# Replacements in a nanobody against a Mycoplasmatota thioredoxin family protein

Target sequence: MSTKIKETTKSGIFPAITNDKQALVVFHQKNCGACIMLEPVLEKLVEKKDVVVYKVDIHNDMEYTREVGIQGTPTILVYEFGKLVNTLVGYRSLDQLLKAL

Starting nanobody (VHH) sequence: QVQLVESGGGLVQAGGSLRLSCAASGFTLSDYAAAWFRRAPGKEREFVAAIEADGDSTFYTDSVKGRFTISRDHAKNTVSLQMNSLRPEDTAVYYCATVRDGEPDPYWGQGTRVTVSA

Co-folded model of the target and the binder:
Amino acid sequence: MSTKIKETTKSGIFPAITNDKQALVVFHQKNCGACIMLEPVLEKLVEKKDVVVYKVDIHNDMEYTREVGIQGTPTILVYEFGKLVNTLVGYRSLDQLLKAL
Amino acid sequence: QVQLVESGGGLVQAGGSLRLSCAASGFTLSDYAAAWFRRAPGKEREFVAAIEADGDSTFYTDSVKGRFTISRDHAKNTVSLQMNSLRPEDTAVYYCATVRDGEPDPYWGQGTRVTVSA
Repeated sequence: MSTKIKETTKSGIFPAITNDKQALVVFHQKNCGACIMLEPVLEKLVEKKDVVVYKVDIHNDMEYTREVGIQGTPTILVYEFGKLVNTLVGYRSLDQLLKAL
Repeated sequence: QVQLVESGGGLVQAGGSLRLSCAASGFTLSDYAAAWFRRAPGKEREFVAAIEADGDSTFYTDSVKGRFTISRDHAKNTVSLQMNSLRPEDTAVYYCATVRDGEPDPYWGQGTRVTVSA
């Protein structure tokens, strides 16, 4: 896992994300096939773009998961300097992630 | 009816090669990202290699880089994994999986067994 991809919880994201030009918060879980398929895409994304990825296992932070209103995994929240600017549900290819940033 | 069928597994000595194939029926495989995963006895399924639908970008786990190559054959509606310089630690059941943008769950094949003897 790249040093730009961090498995964490809400307390590891805020307020740090306000210093990230672009960031993704990716809600995932074990045994989620689309989440597993997304992992190599996220690794390539951080090689190509100056973006930080915060991964949240929904079972390790159920309060934050409920607070955001996550309906399924993966769910990708796109932030710019700590401001939420886009939400993507389900698997995305690298090209689709790049278009959404 | 959607199906993925893996083939090409078998017993091979260390240093040898195998080519795995994943054939799709009921859909056009090149519209999907495709990947190979493996599960060694007593272990969780792990990512091996992937190829994107829309540009043929490829991804590999570190332990197989330079030894394994994932590729597509659009005419045969297949994805293949060429495995060279095989090692005993590559012994596993290999699974093909596919997913489309925005889809919540991939389709999985049943797996093909690869055994690499010392």

The target was a thioredoxin family protein from Mycoplasmatota, possibly a single domain of it. The site included helical target residues from G33 to K44, among them I36, M37 and P40, and a stretch from V89 to Q96 that ran from a strand through a loop into a helix. Target residues Q71 to T75 lay alongside. Numbering is sequential along each chain and follows no antibody scheme.

In the starting design, binder A35, F37, F47, F59 and P106 rested against the region from target G33 to K44. Binder A33, E52, G102 and E103 surrounded target Y91, while binder V99 touched both target M37 and Y91. All structures and outcomes here were computed, and statements about binding describe the predicted quality of the interface without any support from experiment.

## G102N

Predicted affinity decreased with G102N, in CDR3. The glycine had formed a main-chain hydrogen bond with the backbone of target Y91. With asparagine there, the complex could not be modelled reliably, so its new contacts were unknown. Glycine allows close backbone approaches and unusual turns, and a side chain may have interfered with either. The starting design remained the running best.

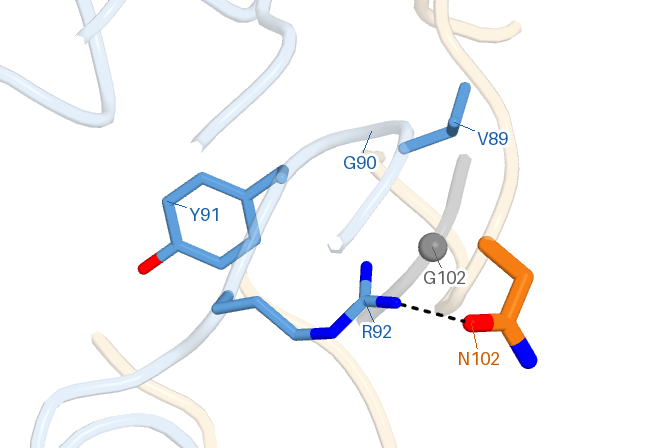
G102N near target V89, G90, Y91 and R92, with the old side chain in gray, the new one in orange and target residues in blue. Throughout, dashed lines are the polar contacts of just the one model drawn; the discussion ignores those that don't recur across predictions.

## A35R

The design carrying A35R, in CDR1, came out behind the starting design in the prediction. Alanine had lain against target M37, and no dependable arrangement emerged for the arginine variant. A long, charged side chain was probably a poor match for a spot where a methyl group had met a hydrophobic methionine. The replacement was dropped.

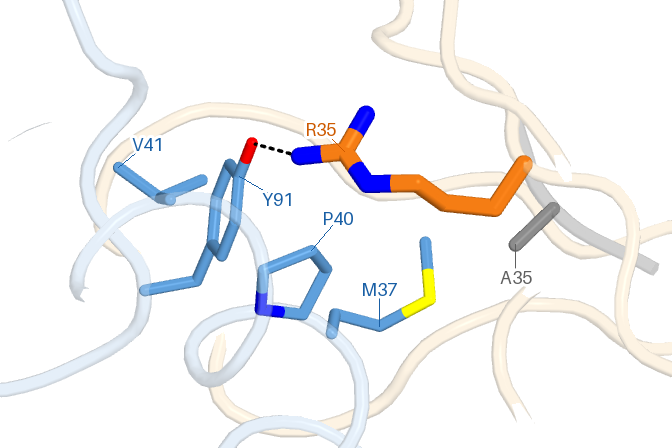
A35R with target M37, P40, V41 and Y91.

## V99E

V99E, in CDR3, was predicted to destabilize the complex greatly. Valine had made nonpolar contact with target M37 and Y91, whereas the glutamate model was too uncertain to interpret. Burying a carboxylate between those residues would likely strip it of water without offering an opposite charge. The running best kept its valine.

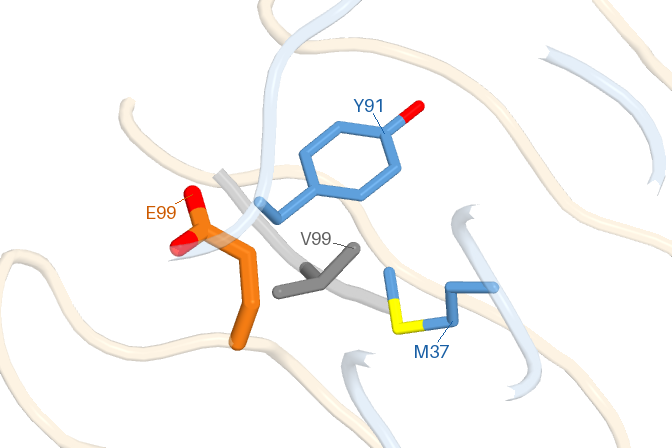
V99E beside target M37 and Y91.

## A33W

For A33W, in CDR1, the predicted effect was strongly negative. The alanine had sat against target Y91, and the tryptophan design could not be placed on the target with confidence. Aromatic rings often pair well, but an indole needs far more room than a methyl group, so crowding was a plausible cause. The starting design stayed in place.

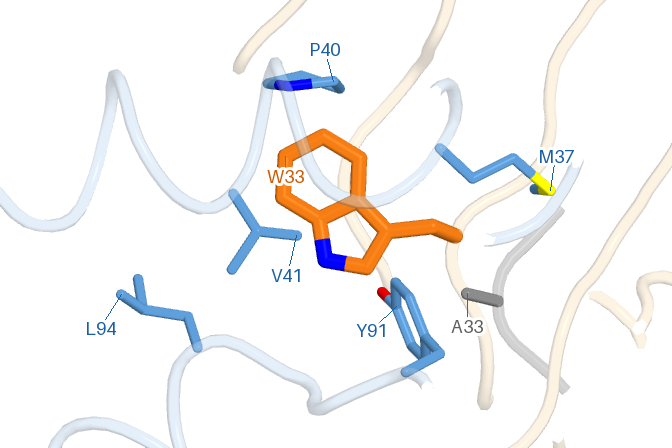
A33W among target M37, P40, V41, Y91 and L94.

## R100I

Predicted binding was reduced by R100I, in CDR3, and the replacement was not kept. The arginine had only grazed target Y91, and the isoleucine variant gave no trustworthy model of the complex. So marginal a contact did not explain the loss.

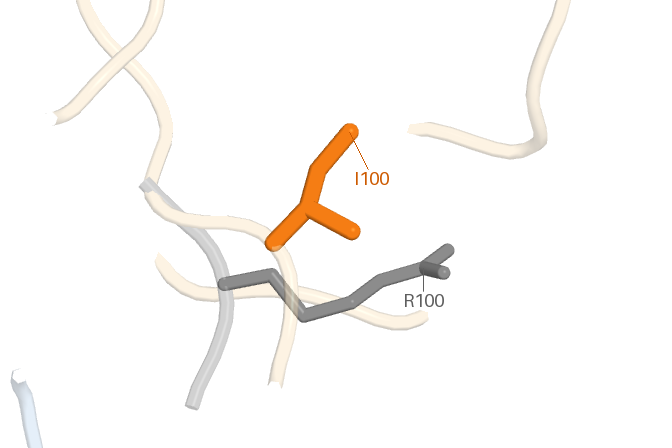
R100I, with no target residue close enough to be drawn.

## P104Y

With P104Y, in CDR3, predicted affinity increased greatly. Proline had made only glancing contact with target A34 and T73. Tyrosine lay against target G72, T73, V89 and G90, spanning neighbouring segments of the site. Glycines leave their backbone accessible to a flat ring, so the gain probably came from covering surface that proline could not reach. This design became the running best.

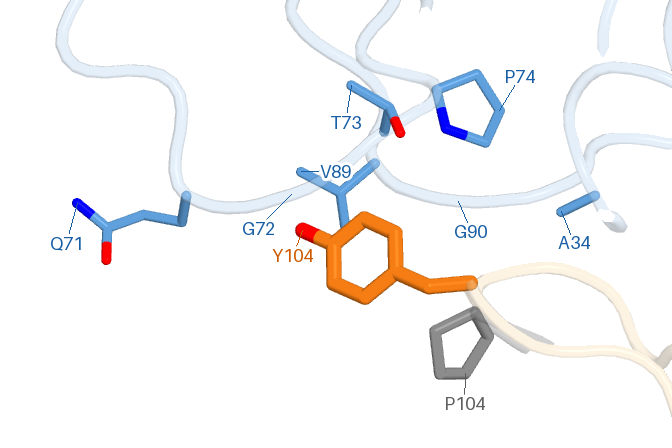
P104Y with target A34, Q71 to P74, V89 and G90.

## R100I on the P104Y design

Added to the P104Y design, R100I came out far behind in the prediction. Arginine had again only brushed target Y91, and isoleucine made no consistent contact with the target. Elsewhere, binder F47 shifted from target P40 to I36, and binder E52 lost its contact with target S93 and its hydrogen bond to the backbone of target L94. These changes suggested an indirect role for the arginine, perhaps in shaping CDR3. It was retained.

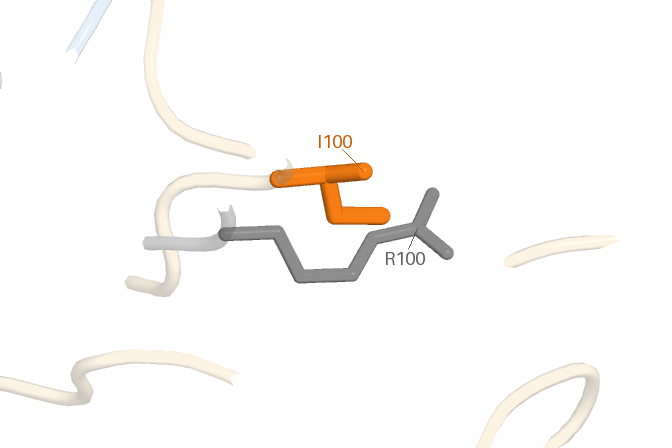
R100I on the P104Y design, with no target residue near enough to appear.

## E52N

Predicted binding was essentially unchanged by E52N, in CDR2. Glutamate had touched target S93 and hydrogen bonded to the backbone of target L94, while the shorter asparagine found no lasting partner. Binder F47 moved from target P40 to I36, and binder D54 came near the similarly charged target D95. The glutamate's contacts apparently contributed little overall, as is common for polar groups that water can satisfy equally well. The replacement was not carried forward.

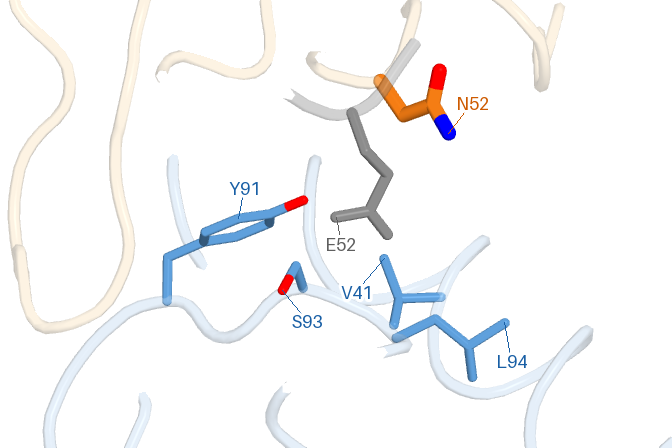
E52N near target V41, Y91, S93 and L94.

## P106L

P106L, in CDR3, was predicted to stabilize the complex. Leucine met the same target residues as proline had, G33, A34 and M37, and binder F47 gained contact with target I36. The longer, more adaptable side chain may have fitted this nonpolar helical patch more closely, although freeing the backbone from the proline ring could also have helped. The running best now carried P104Y/P106L.

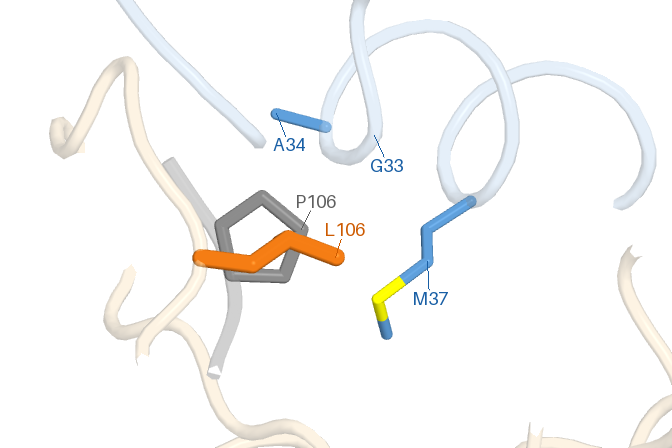
P106L beside target G33, A34 and M37.

## G102H

The predicted effect of G102H was negative relative to P104Y/P106L. Histidine preserved the main-chain hydrogen bond with target Y91, and it also leaned against target R92 and hydrogen bonded to it. The added contacts did not account for the decline. One possibility was that the strain of fitting a side chain into this part of the loop outweighed them. Glycine stayed.

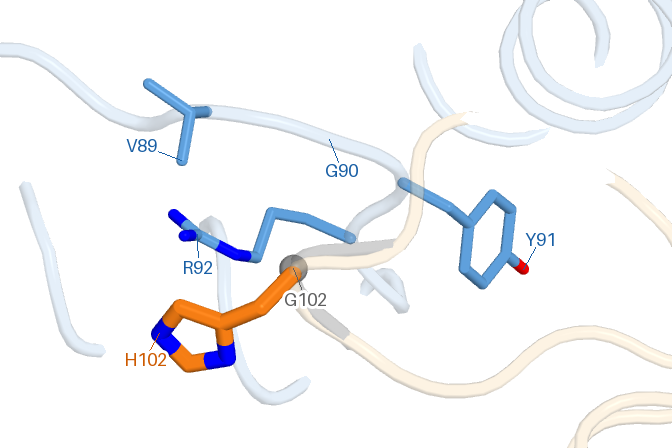
G102H with target V89, G90, Y91 and R92.

## Y104S

Y104S decreased predicted affinity. In the running best, tyrosine had covered target Q71, G72, T73, V89 and G90. Serine gave up that coverage and formed a hydrogen bond to the backbone of target T73. A small polar contact seemed unable to substitute for the broad face of the ring, and the replacement was discarded.

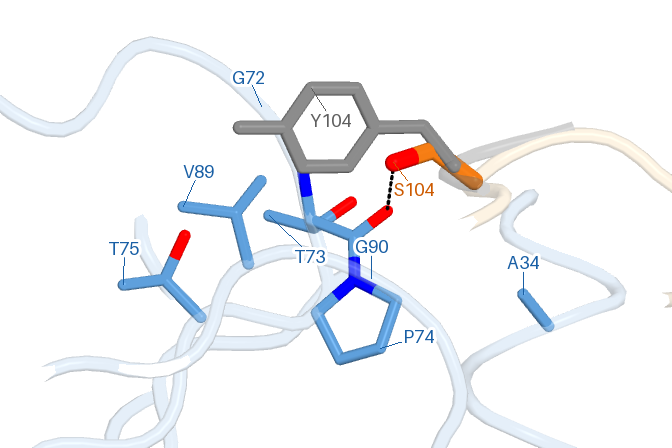
Y104S with target A34, G72 to T75, V89 and G90.

## G102R

The G102R design fell far behind the running best in the prediction. The main-chain hydrogen bond from position 102 to target Y91 disappeared, and the new arginine sat close to the positive charge of target R92. Binder E103 also lost its backbone bond to target Y91, and binder D101 lost its hydrogen bond to the target S93 backbone and its contact with target Q96. Binder F37 gained contact with target G33. Bulk and charge repulsion together probably pushed this part of CDR3 out of position, and the design was set aside.

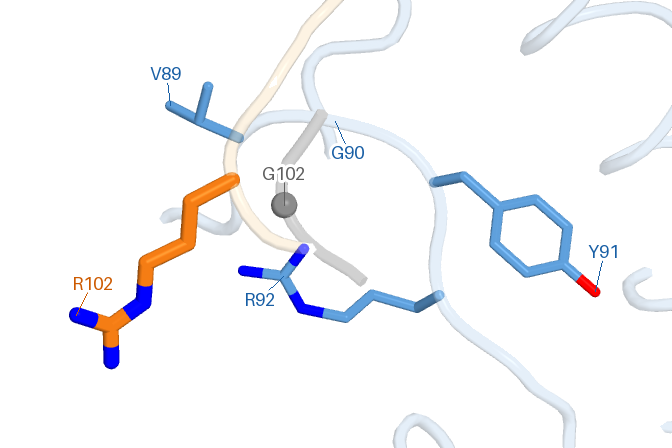
G102R near target V89, G90, Y91 and R92.

## D101P

Predicted binding was improved by D101P, in CDR3. Aspartate had hydrogen bonded to the backbone of target S93 and touched target Q96. Proline kept only the Q96 contact, and binder F59 lost contact with target K44, so the contacts alone did not explain the gain. Proline may have stiffened the loop in a suitable shape, or removing a charge may have made the position easier to bury. The running best became D101P/P104Y/P106L.

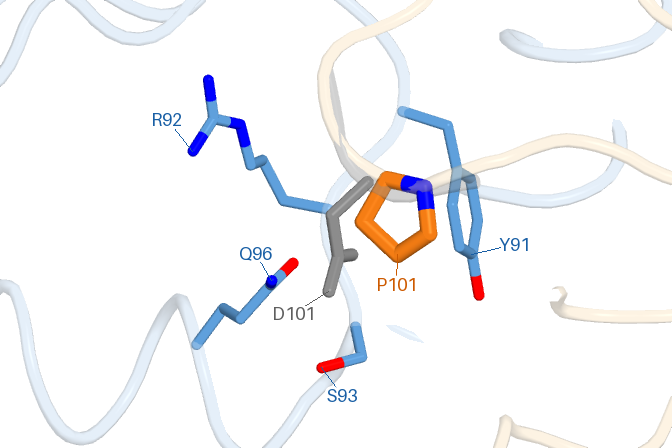
D101P with target Y91, R92, S93 and Q96.

## G102W

G102W had a large negative predicted effect on the new running best. Tryptophan rested against target R92 but lacked the glycine's backbone hydrogen bond to target Y91. Binder E52 also lost its hydrogen bond to that tyrosine, and binder F47 left target P40, although binder F59 regained target K44. As with the other replacements at position 102, the loop seemed to accommodate a side chain poorly. Glycine was kept.

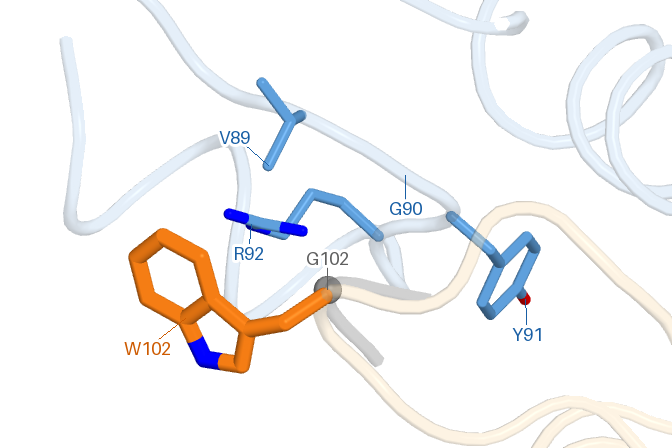
G102W beside target V89, G90, Y91 and R92.

## A33G

Predicted affinity decreased sharply with A33G in the binder's CDR1. Alanine had been seated against target Y91, whereas glycine only skimmed target M37 and Y91. The losses spread: binder F37 parted from target M37, binder F47 from target P40, and binder E52 no longer hydrogen bonded to target Y91. Taken with A33W, this suggested a space suited to a methyl group, though glycine's flexibility may also have mattered. The running best was unchanged.

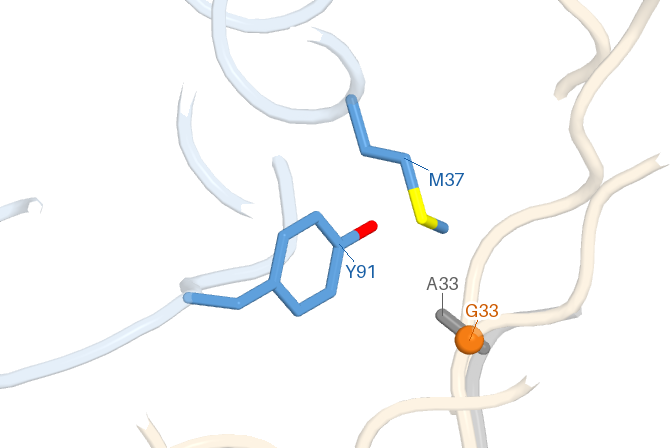
A33G in the binder, with target M37 and Y91.

## Y104H

Y104H was predicted to destabilize the complex markedly. Histidine kept the tyrosine's contacts with target G72, T73, V89 and G90, lost target Q71, and added a hydrogen bond to the target T73 backbone. Its smaller, more polar ring may have covered the patch less effectively. The contacts did not explain why the drop was larger than for serine, which had been tried before D101P was present. Tyrosine was retained.

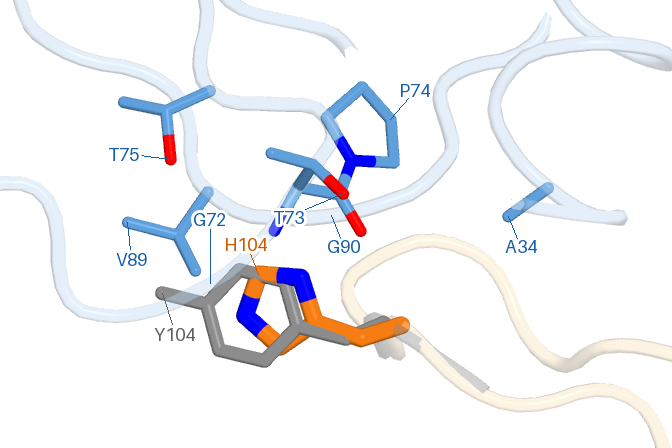
Y104H with target A34, G72 to T75, V89 and G90.

## The final design: D101P/P104Y/P106L

The best design overall carried D101P/P104Y/P106L, all in CDR3. It came out far ahead of the starting design in the prediction, and its interface was modelled with confidence.

Final nanobody sequence: QVQLVESGGGLVQAGGSLRLSCAASGFTLSDYAAAWFRRAPGKEREFVAAIEADGDSTFYTDSVKGRFTISRDHAKNTVSLQMNSLRPEDTAVYYCATVRPGEYDLYWGQGTRVTVSA

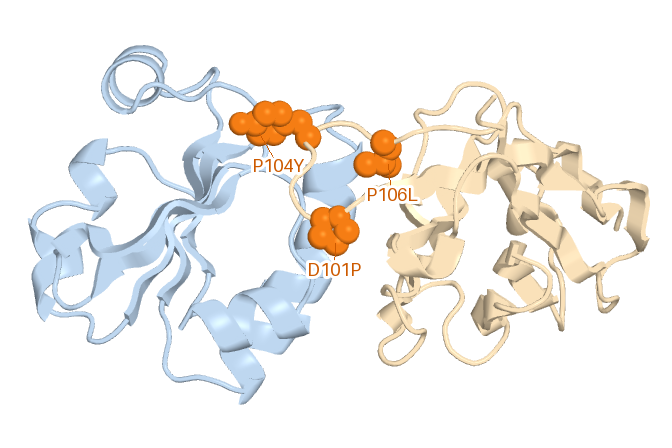
The whole final complex, with the target in pale blue, the binder in pale orange and the D101P/P104Y/P106L side chains as orange spheres.

## What the predictions favored for this target

The predictions favored a close, nonpolar fit around target M37 and Y91, supplied by binder A33, A35 and V99. Position 33 tolerated neither tryptophan nor glycine, and the larger, charged residues tried at 35 and 99 reduced predicted binding. Binder F37, F47 and F59 covered the adjoining helical surface, but they were never replaced, so their preferences remained untested.

In CDR3, the backbones of binder G102 and E103 hydrogen bonded to the backbone of target Y91, and glycine was preferred to every alternative tried at 102. The gains came from tyrosine at binder position 104, spread over target Q71 to T73, V89 and G90, from leucine at 106 against target G33, A34 and M37, and from proline at 101 beside target Q96. Arginine was favored over isoleucine at binder position 100 despite little direct contact, while position 52 accepted glutamate and asparagine about equally.

The predictions argued against putting charge into the hydrophobic centre, adding a side chain at binder position 102, especially a bulky or positive one near target R92, and trading the tyrosine at 104 for a smaller polar residue, even one that gained a hydrogen bond.